A loop glutamine, surrounded by side chains from both antibody chains, marks the site considered here on a Zn(2)-C6 fungal-type domain-containing protein from Fusarium oxysporum. The binder is an antibody Fv, with a heavy chain (HC) and a light chain (LC), each numbered sequentially. All structures and binding effects described here are computed, not measured.

Target sequence: MSSRISKSINRKTEERKFLAESIELSREFADMPCSYCFKHQKECLMTADSSRCSECVRRGRSCDGTRVASSLKKLISQEKKLDKDEEEAGEDLLKLHEELAAL

Starting Fv: VH: EVQLLESGGGLEQPGGSLRLSCVVSGFTFSRSIMNWVRQAPGKGLEWVAIISPGEGRTYHADSVKGRFTISRDDSKNTLFLQMNNLRAEDTAVYYCTTPGGGVSVTGLGFWGQGTLVTVSS VL: DIVMTQSPLSLPVSPGEPASISCRSTQSLLDDGENYLDWYLQKPGQSPQLLIYLASNRYSGVPDRFSGSGSGTYFTLKISRVEAEDFGVYYCVQRLEFSYTFGQGTKLEIK

Predicted starting complex, target first:
């Protein structure tokens, strides 16, 4: 076994470590944790740009974790709209309270 | 402050049913893995079931598979254990427990105080 | 299922003495450089509390008198100097495979 093969393997390991660390810094969770993270009760961190979570990247494994598809994006959009509507209702209630206090 | 509060325990007959609840506060429940662990009086700990976040995966110990069902309602921050066809050996304190939203790959760092289930004829 | 066997099952000690508890598994808990073995303490009348995760890492707030070691199929929890609040039942657990399995417990009690 040549030192070139050993050196190439080490470089791939370092590249996976760097990528995994960048995913971990994002603090973005997979919407469905992969089987590995679920089984071991690990945080399953996954960016929209990655097909694998940080744990699977570090280990050089395939990953069955997901960022939920367009259906989650639709639900998130609906949740943001509901949150905005709730904020607007709260502002309306505060304005009404102020008007009542002025009486 | 993280709080896990179990309820729904009580006395039941063999073949009966109970539903346990665990209300959670102090972390993002919808992103947490949740577990049930039980302890028969004077005995050791036994893992019962686990559920992932979302519409996620579940797994049940062989001793309860087909009789118990773990579930969650993220809108109410509540974990459930539906217990059907109860047996005397299901008599135990049932704990709701979780690693929480911790930074690392810790074990079960957060535990409720437990709810007692007694199955006796 | 992976069987976890603790030794001893009862460990009388005086405060100030060291204590050592072992845990053996029927198959290796090592996967990709990590040992999926955790340690818990259950004090009388309380819920379990996490002490050590992944064989050797102290959980937040756990005093440094607690240490875990071992790899593969044999693990040890050590208490360098037992304090009054350390008495109770210690459990190891594997989370390498479902179903998770606990050891039968080691009762640390006043000599």

In the starting model, that glutamine, target Gln41, hydrogen-bonds to HC Asn35. Nearby, target Phe38 rests against both chains, while target Lys42, Arg59 and Arg61 form a basic patch facing acidic residues of CDR-L1. Each variant is compared with the parent sequence, the best design up to that point.

LC Tyr36→Ser replaces a ring that lies against target His40 and Lys42 and hydrogen-bonds to target Tyr36 and Lys42. Given this mutation, predicted binding drops. No reliable pose emerges, but serine is probably too short to reach these partners.

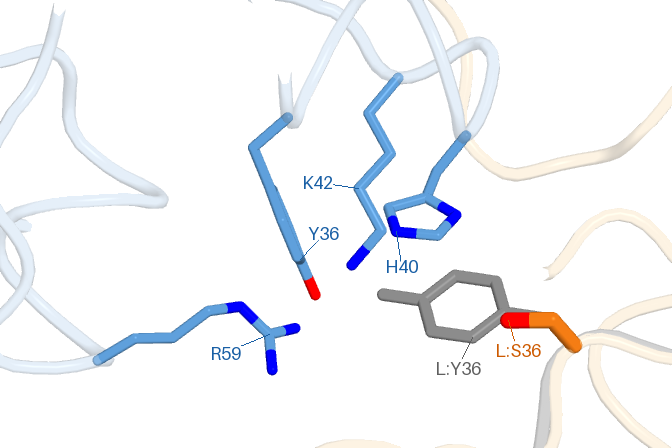
LC Tyr36→Ser is laid onto the parent pose, with the old side chain gray, the new one orange, and target Tyr36, His40, Lys42 and Arg59 blue. These views use one predicted model apiece and draw its polar contacts as dashes; the text counts only contacts that most of the models share.

HC Ile50→Ala shortens a CDR-H2 side chain touching target Phe38 and Gln41. The mutation likely favors complex formation and enters the parent sequence. Alanine still meets Phe38, while HC Leu108 now packs against Gln41, and LC Tyr100 gains a hydrogen bond to Gln41 and contact with target Lys39. Less bulk may let the glutamine settle between the chains.

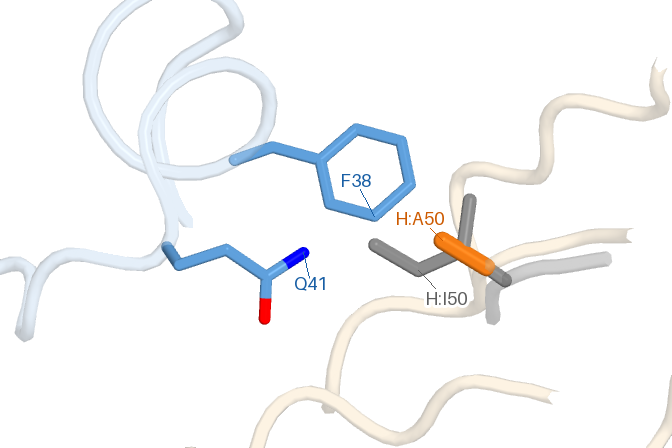
HC Ile50→Ala is shown with target Phe38 and Gln41.

LC Asp32→Asn/Glu34→Lys alters two CDR-L1 acids, both salt-bridged to target Arg59 and the latter also to target Lys42. In predicted binding, this variant is severely impaired. The model cannot place it with confidence. Removing both negative charges and adding a positive one plausibly turns attraction to the basic patch into repulsion.

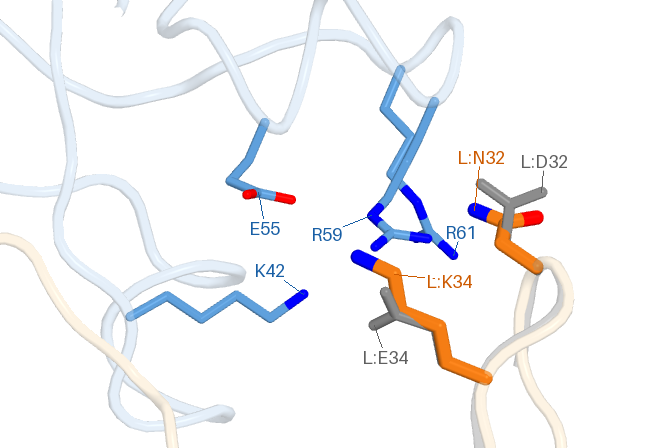
LC Asp32→Asn/Glu34→Lys is laid onto the parent pose beside target Lys42, Glu55, Arg59 and Arg61.

LC Leu96→Tyr enlarges a CDR-L3 residue that only grazes target Lys39 and His40. Computed binding to the target falls. The resulting pose is uncertain, although a rigid ring may crowd this loop.

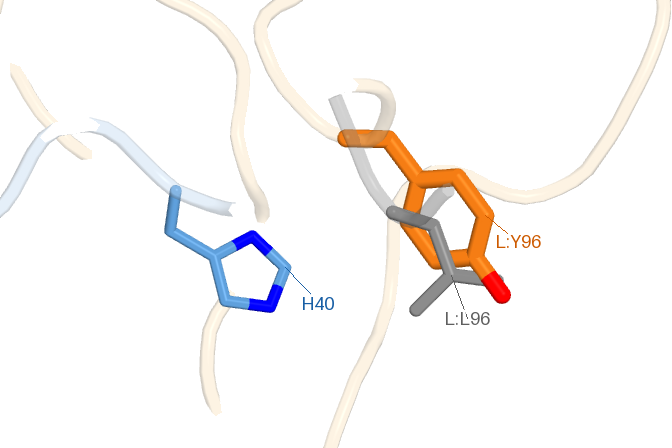
LC Leu96→Tyr is shown near target His40.

HC Ile51→Trp changes a CDR-H2 residue in marginal contact with target Phe38. It is expected to disfavor complex formation strongly, and it yields no dependable pose. So little contact cannot explain the loss; tryptophan may instead distort the loop that presents the neighboring residues.

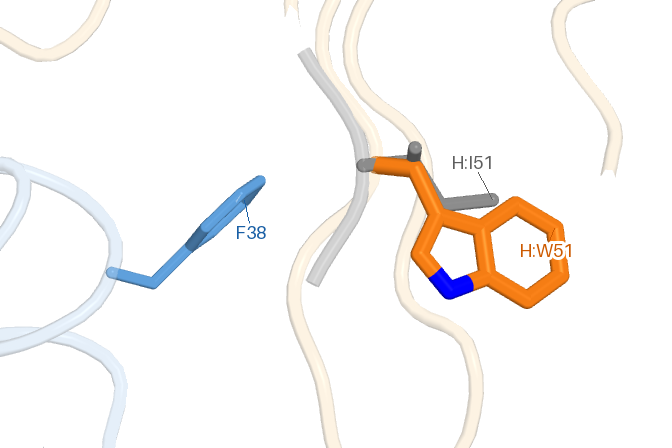
HC Ile51→Trp is overlaid on the parent pose near target Phe38.

HC Ser52→Leu replaces a small residue nestled against target Pro33 and Phe38. Binding-wise, the modelled variant is greatly impaired. Its contacts cannot be assigned, but the branched leucine probably needs more room than this close approach allows.

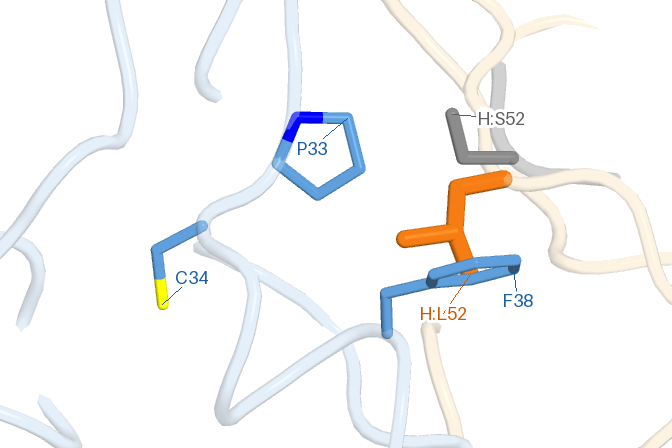
HC Ser52→Leu is placed in the parent pose with target Pro33, Cys34 and Phe38.

LC Tyr100→Ser removes a CDR-L3 ring that packs against target Lys39 and Gln41, hydrogen-bonding to the Lys39 backbone and to Gln41. Predicted binding drops sharply. No convincing complex appears, presumably because serine can neither fill the space nor carry its hydroxyl far enough.

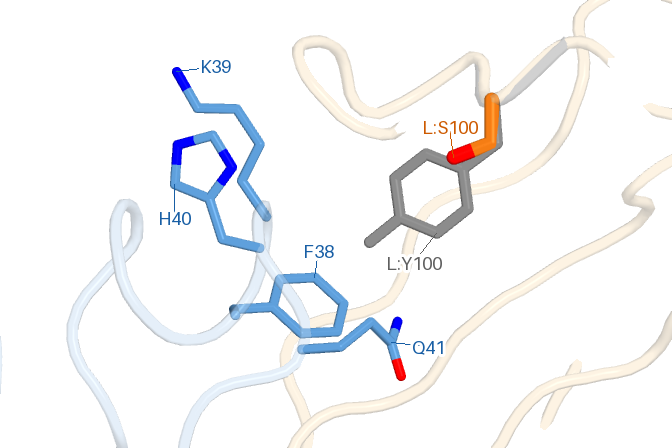
LC Tyr100→Ser is laid onto the parent pose beside target Phe38, Lys39, His40 and Gln41.

HC Gly101→Arg/LC Leu96→Phe changes a CDR-H3 glycine that brushes target Glu43 and the leucine bordering target Lys39 and His40. The pair likely disfavors complex formation, and its pose is unresolved. Neither mutation is isolated, though the result echoes the earlier aromatic substitution at LC position 96.

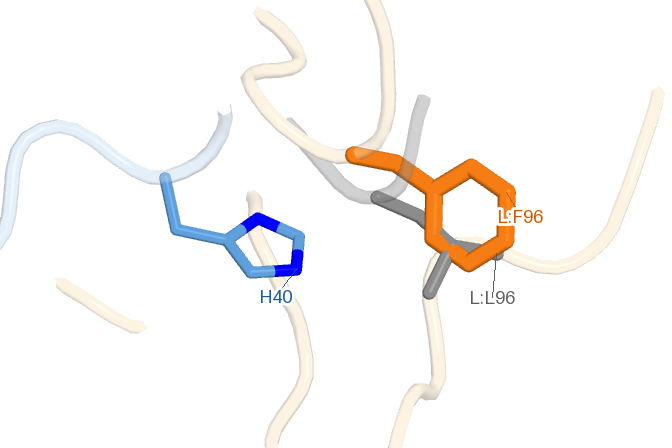
LC Leu96→Phe is shown near target His40.

LC Tyr100→Leu puts a purely hydrophobic residue in place of the tyrosine bonded to target Lys39 and Gln41. In computed binding, the variant is severely impaired. As with serine, there is no trustworthy pose. Together the two suggest that this position needs both the ring and the hydroxyl at its tip.

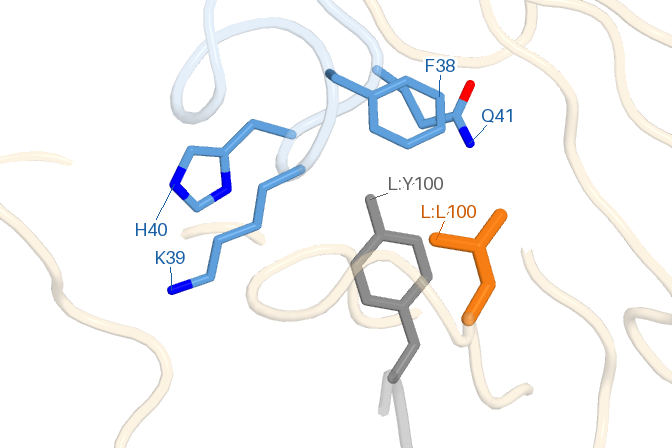
LC Tyr100→Leu appears with target Phe38, Lys39, His40 and Gln41.

HC Arg57→Tyr/LC Asp31→Tyr replaces the salt-bridge partners of target Asp64 and Arg61, respectively. The arginine also lies along target Met32, Cys34, Ser35 and Phe38, hydrogen-bonding to Ser35 and the backbone of target Pro33 and Asp64. Modelled binding falls steeply, leaving no clear pose. Loss of the arginine's network is a plausible cause, but the two effects cannot be separated.

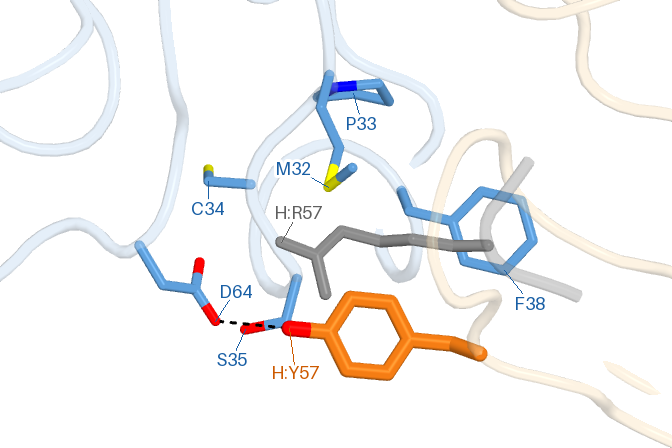
HC Arg57→Tyr appears with target Met32, Pro33, Cys34, Ser35, Phe38 and Asp64.

HC Gly101→Lys/LC Glu34→Trp alters the glycine near target Glu43 and the glutamate paired with target Lys42 and Arg59. This likely leaves complex formation about unaffected, and the parent sequence stands. The new lysine only skims Glu43, and the tryptophan only skims Lys42. The glutamate's salt bridges therefore seem dispensable, unless the new residues compensate for them.

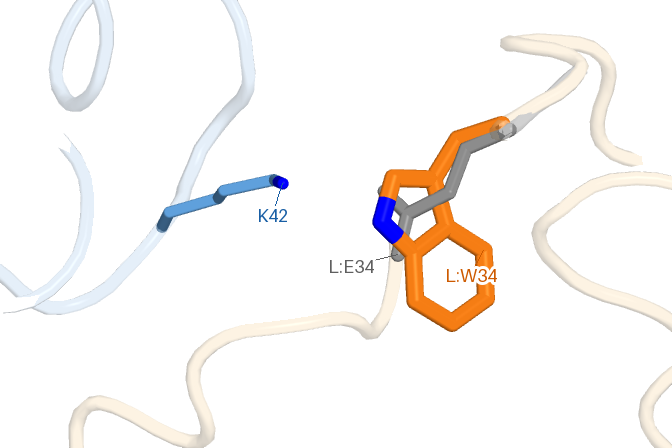
LC Glu34→Trp is shown near target Lys42, with the parent laid onto the new pose.

HC Gly101→Leu/Val103→Lys changes the same glycine beside target Glu43 and a CDR-H3 valine with no lasting target contact. In predicted binding, the variant is improved, and it becomes the parent sequence. Leucine packs against target Phe29, lysine lightly touches Glu43, and LC Asp32 shifts its salt bridge from target Arg59 to Arg61. Added hydrophobic contact, charge complementarity or both may account for the gain.

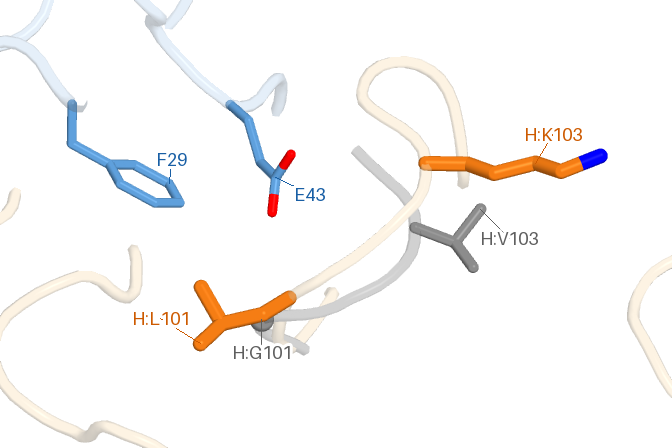
HC Gly101→Leu/Val103→Lys is shown with target Phe29 and Glu43.

HC Ser104→Ala takes the hydroxyl from a CDR-H3 residue resting against target Glu43. Computed binding stays about level, so serine is retained. Alanine makes no persistent contact, suggesting that the original one contributes little.

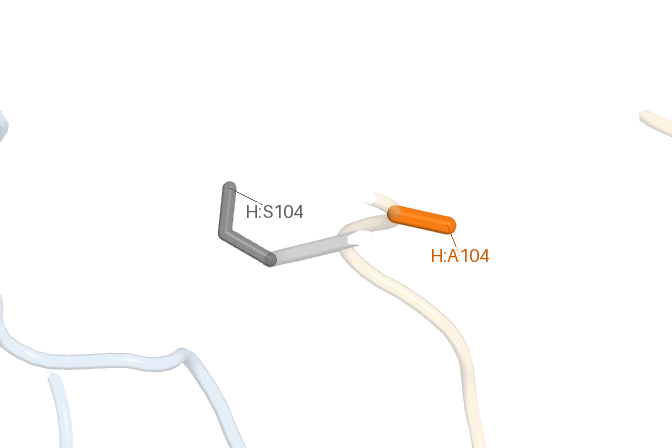
HC Ser104→Ala is shown with the parent laid onto the new pose.

LC Phe98→Leu exchanges a CDR-L3 ring that contacts target Phe38 and Lys39. It likely has little effect on complex formation and is not adopted. Leucine reaches the same residues, so aromaticity appears unnecessary here.

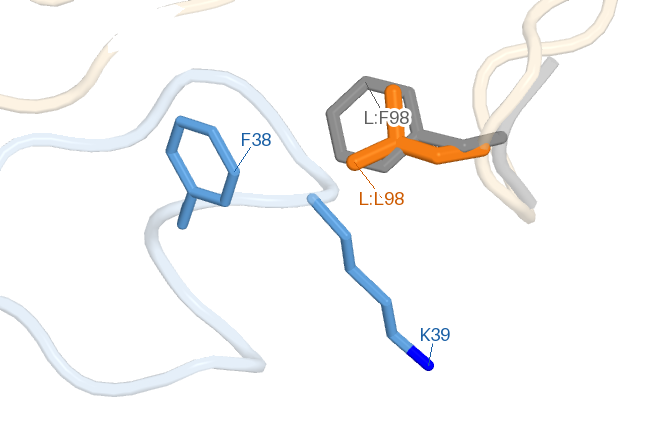
LC Phe98→Leu appears beside target Phe38 and Lys39.

HC Gly102→Ala/LC Tyr100→Asp changes a glycine whose backbone hydrogen-bonds to target Glu43, along with the tyrosine engaging target Lys39 and Gln41. Binding-wise, the modelled variant is greatly impaired, and it has no credible pose. Given the other substitutions at LC position 100, losing tyrosine could suffice; the alanine's effect remains unknown.

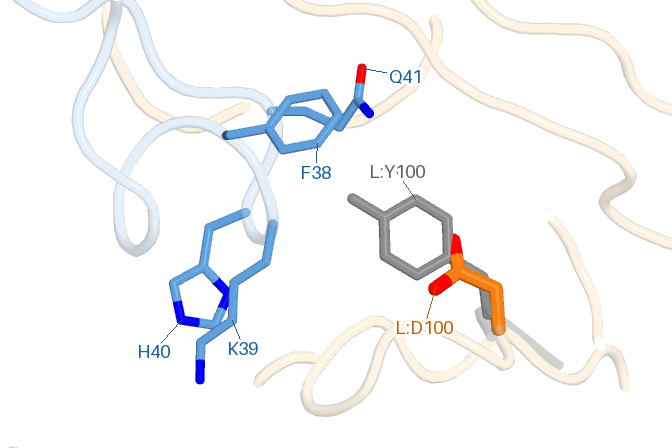
LC Tyr100→Asp is overlaid on the parent pose with target Phe38, Lys39, His40 and Gln41.

HC Gly102→Pro/LC Phe98→Val replaces that glycine, bonded to target Glu43, and the ring against target Phe38 and Lys39. Predicted binding drops sharply, and the geometry becomes uncertain. Proline restricts the backbone and lacks an amide hydrogen, while valine has less reach than leucine, so either mutation could be responsible.

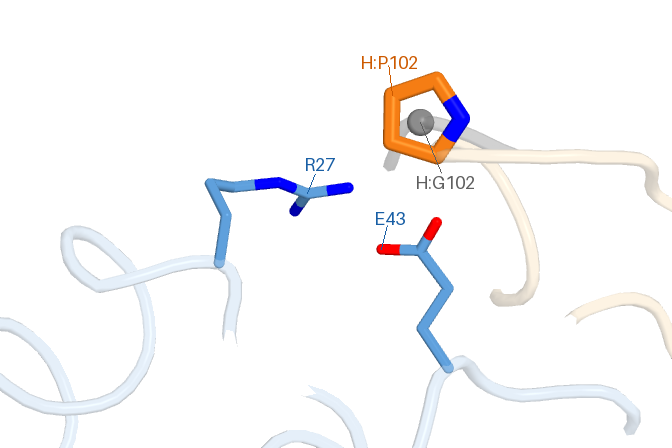
HC Gly102→Pro is placed in the parent pose near target Arg27 and Glu43.

HC Arg31→Asn/Val105→Ser alters a CDR-H1 residue touching target Phe29 and a CDR-H3 residue touching target Lys42. The pair likely favors complex formation and is carried forward. Both contacts persist, and serine adds a hydrogen bond to the backbone of target His40. That bond may explain the gain, although the asparagine could also contribute.

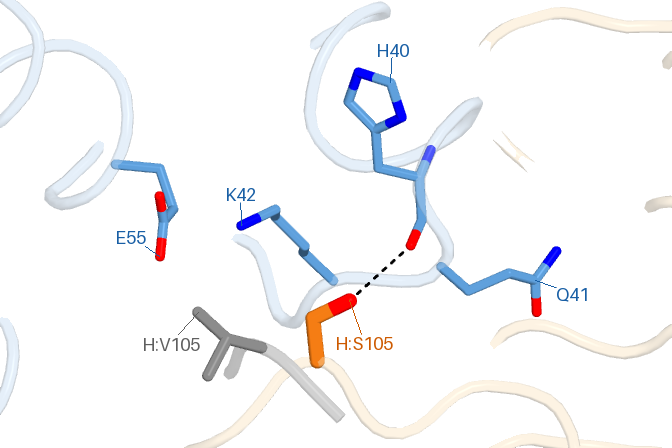
HC Val105→Ser is shown with target His40, Gln41, Lys42 and Glu55.

The best design overall carries HC Arg31→Asn/Ile50→Ala/Gly101→Leu/Val103→Lys/Val105→Ser and an unchanged LC. Its predicted binding is far better than that of the starting Fv, and its interface is modelled with moderate confidence.

Final Fv: VH: EVQLLESGGGLEQPGGSLRLSCVVSGFTFSNSIMNWVRQAPGKGLEWVAAISPGEGRTYHADSVKGRFTISRDDSKNTLFLQMNNLRAEDTAVYYCTTPGLGKSSTGLGFWGQGTLVTVSS VL: DIVMTQSPLSLPVSPGEPASISCRSTQSLLDDGENYLDWYLQKPGQSPQLLIYLASNRYSGVPDRFSGSGSGTYFTLKISRVEAEDFGVYYCVQRLEFSYTFGQGTKLEIK

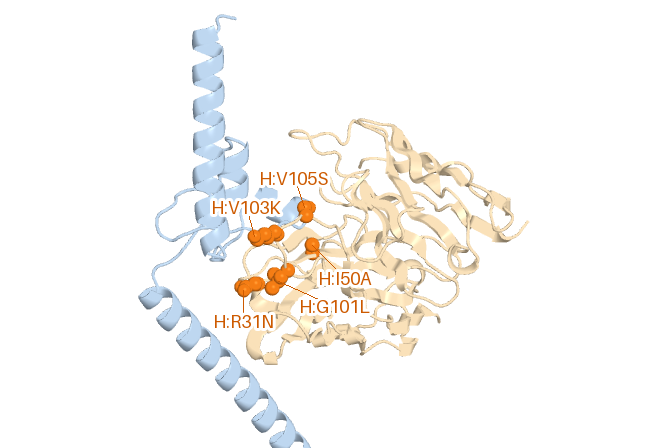
The final complex is shown with the target pale blue, the binder pale orange and side chains differing from the start as orange spheres.

For this target, the predictions favor a close fit around the stretch from Phe38 to Lys42. Tyrosines at LC positions 36 and 100 supply both packing and hydrogen bonds, and HC Asn35 offers a polar partner to target Gln41. Small residues are preferred at HC positions 50 and 52, against target Phe38, whereas LC position 98 accepts phenylalanine or leucine. Leucine at HC 101, facing target Phe29, and serine at HC 105, facing the target backbone, also appear suitable, though each is supported only together with its companion mutation.

Around this center, the models favor complementary charge: HC Arg57 toward target Asp64, and an acidic CDR-L1 toward the basic patch, even if LC Glu34 itself may be replaceable. They argue against extra bulk at HC 51 and 52, aromatic rings at LC 96, loss of either tyrosine and charge reversal in CDR-L1. Glycine is the cautious choice at HC 102, where the evidence comes only from paired mutations.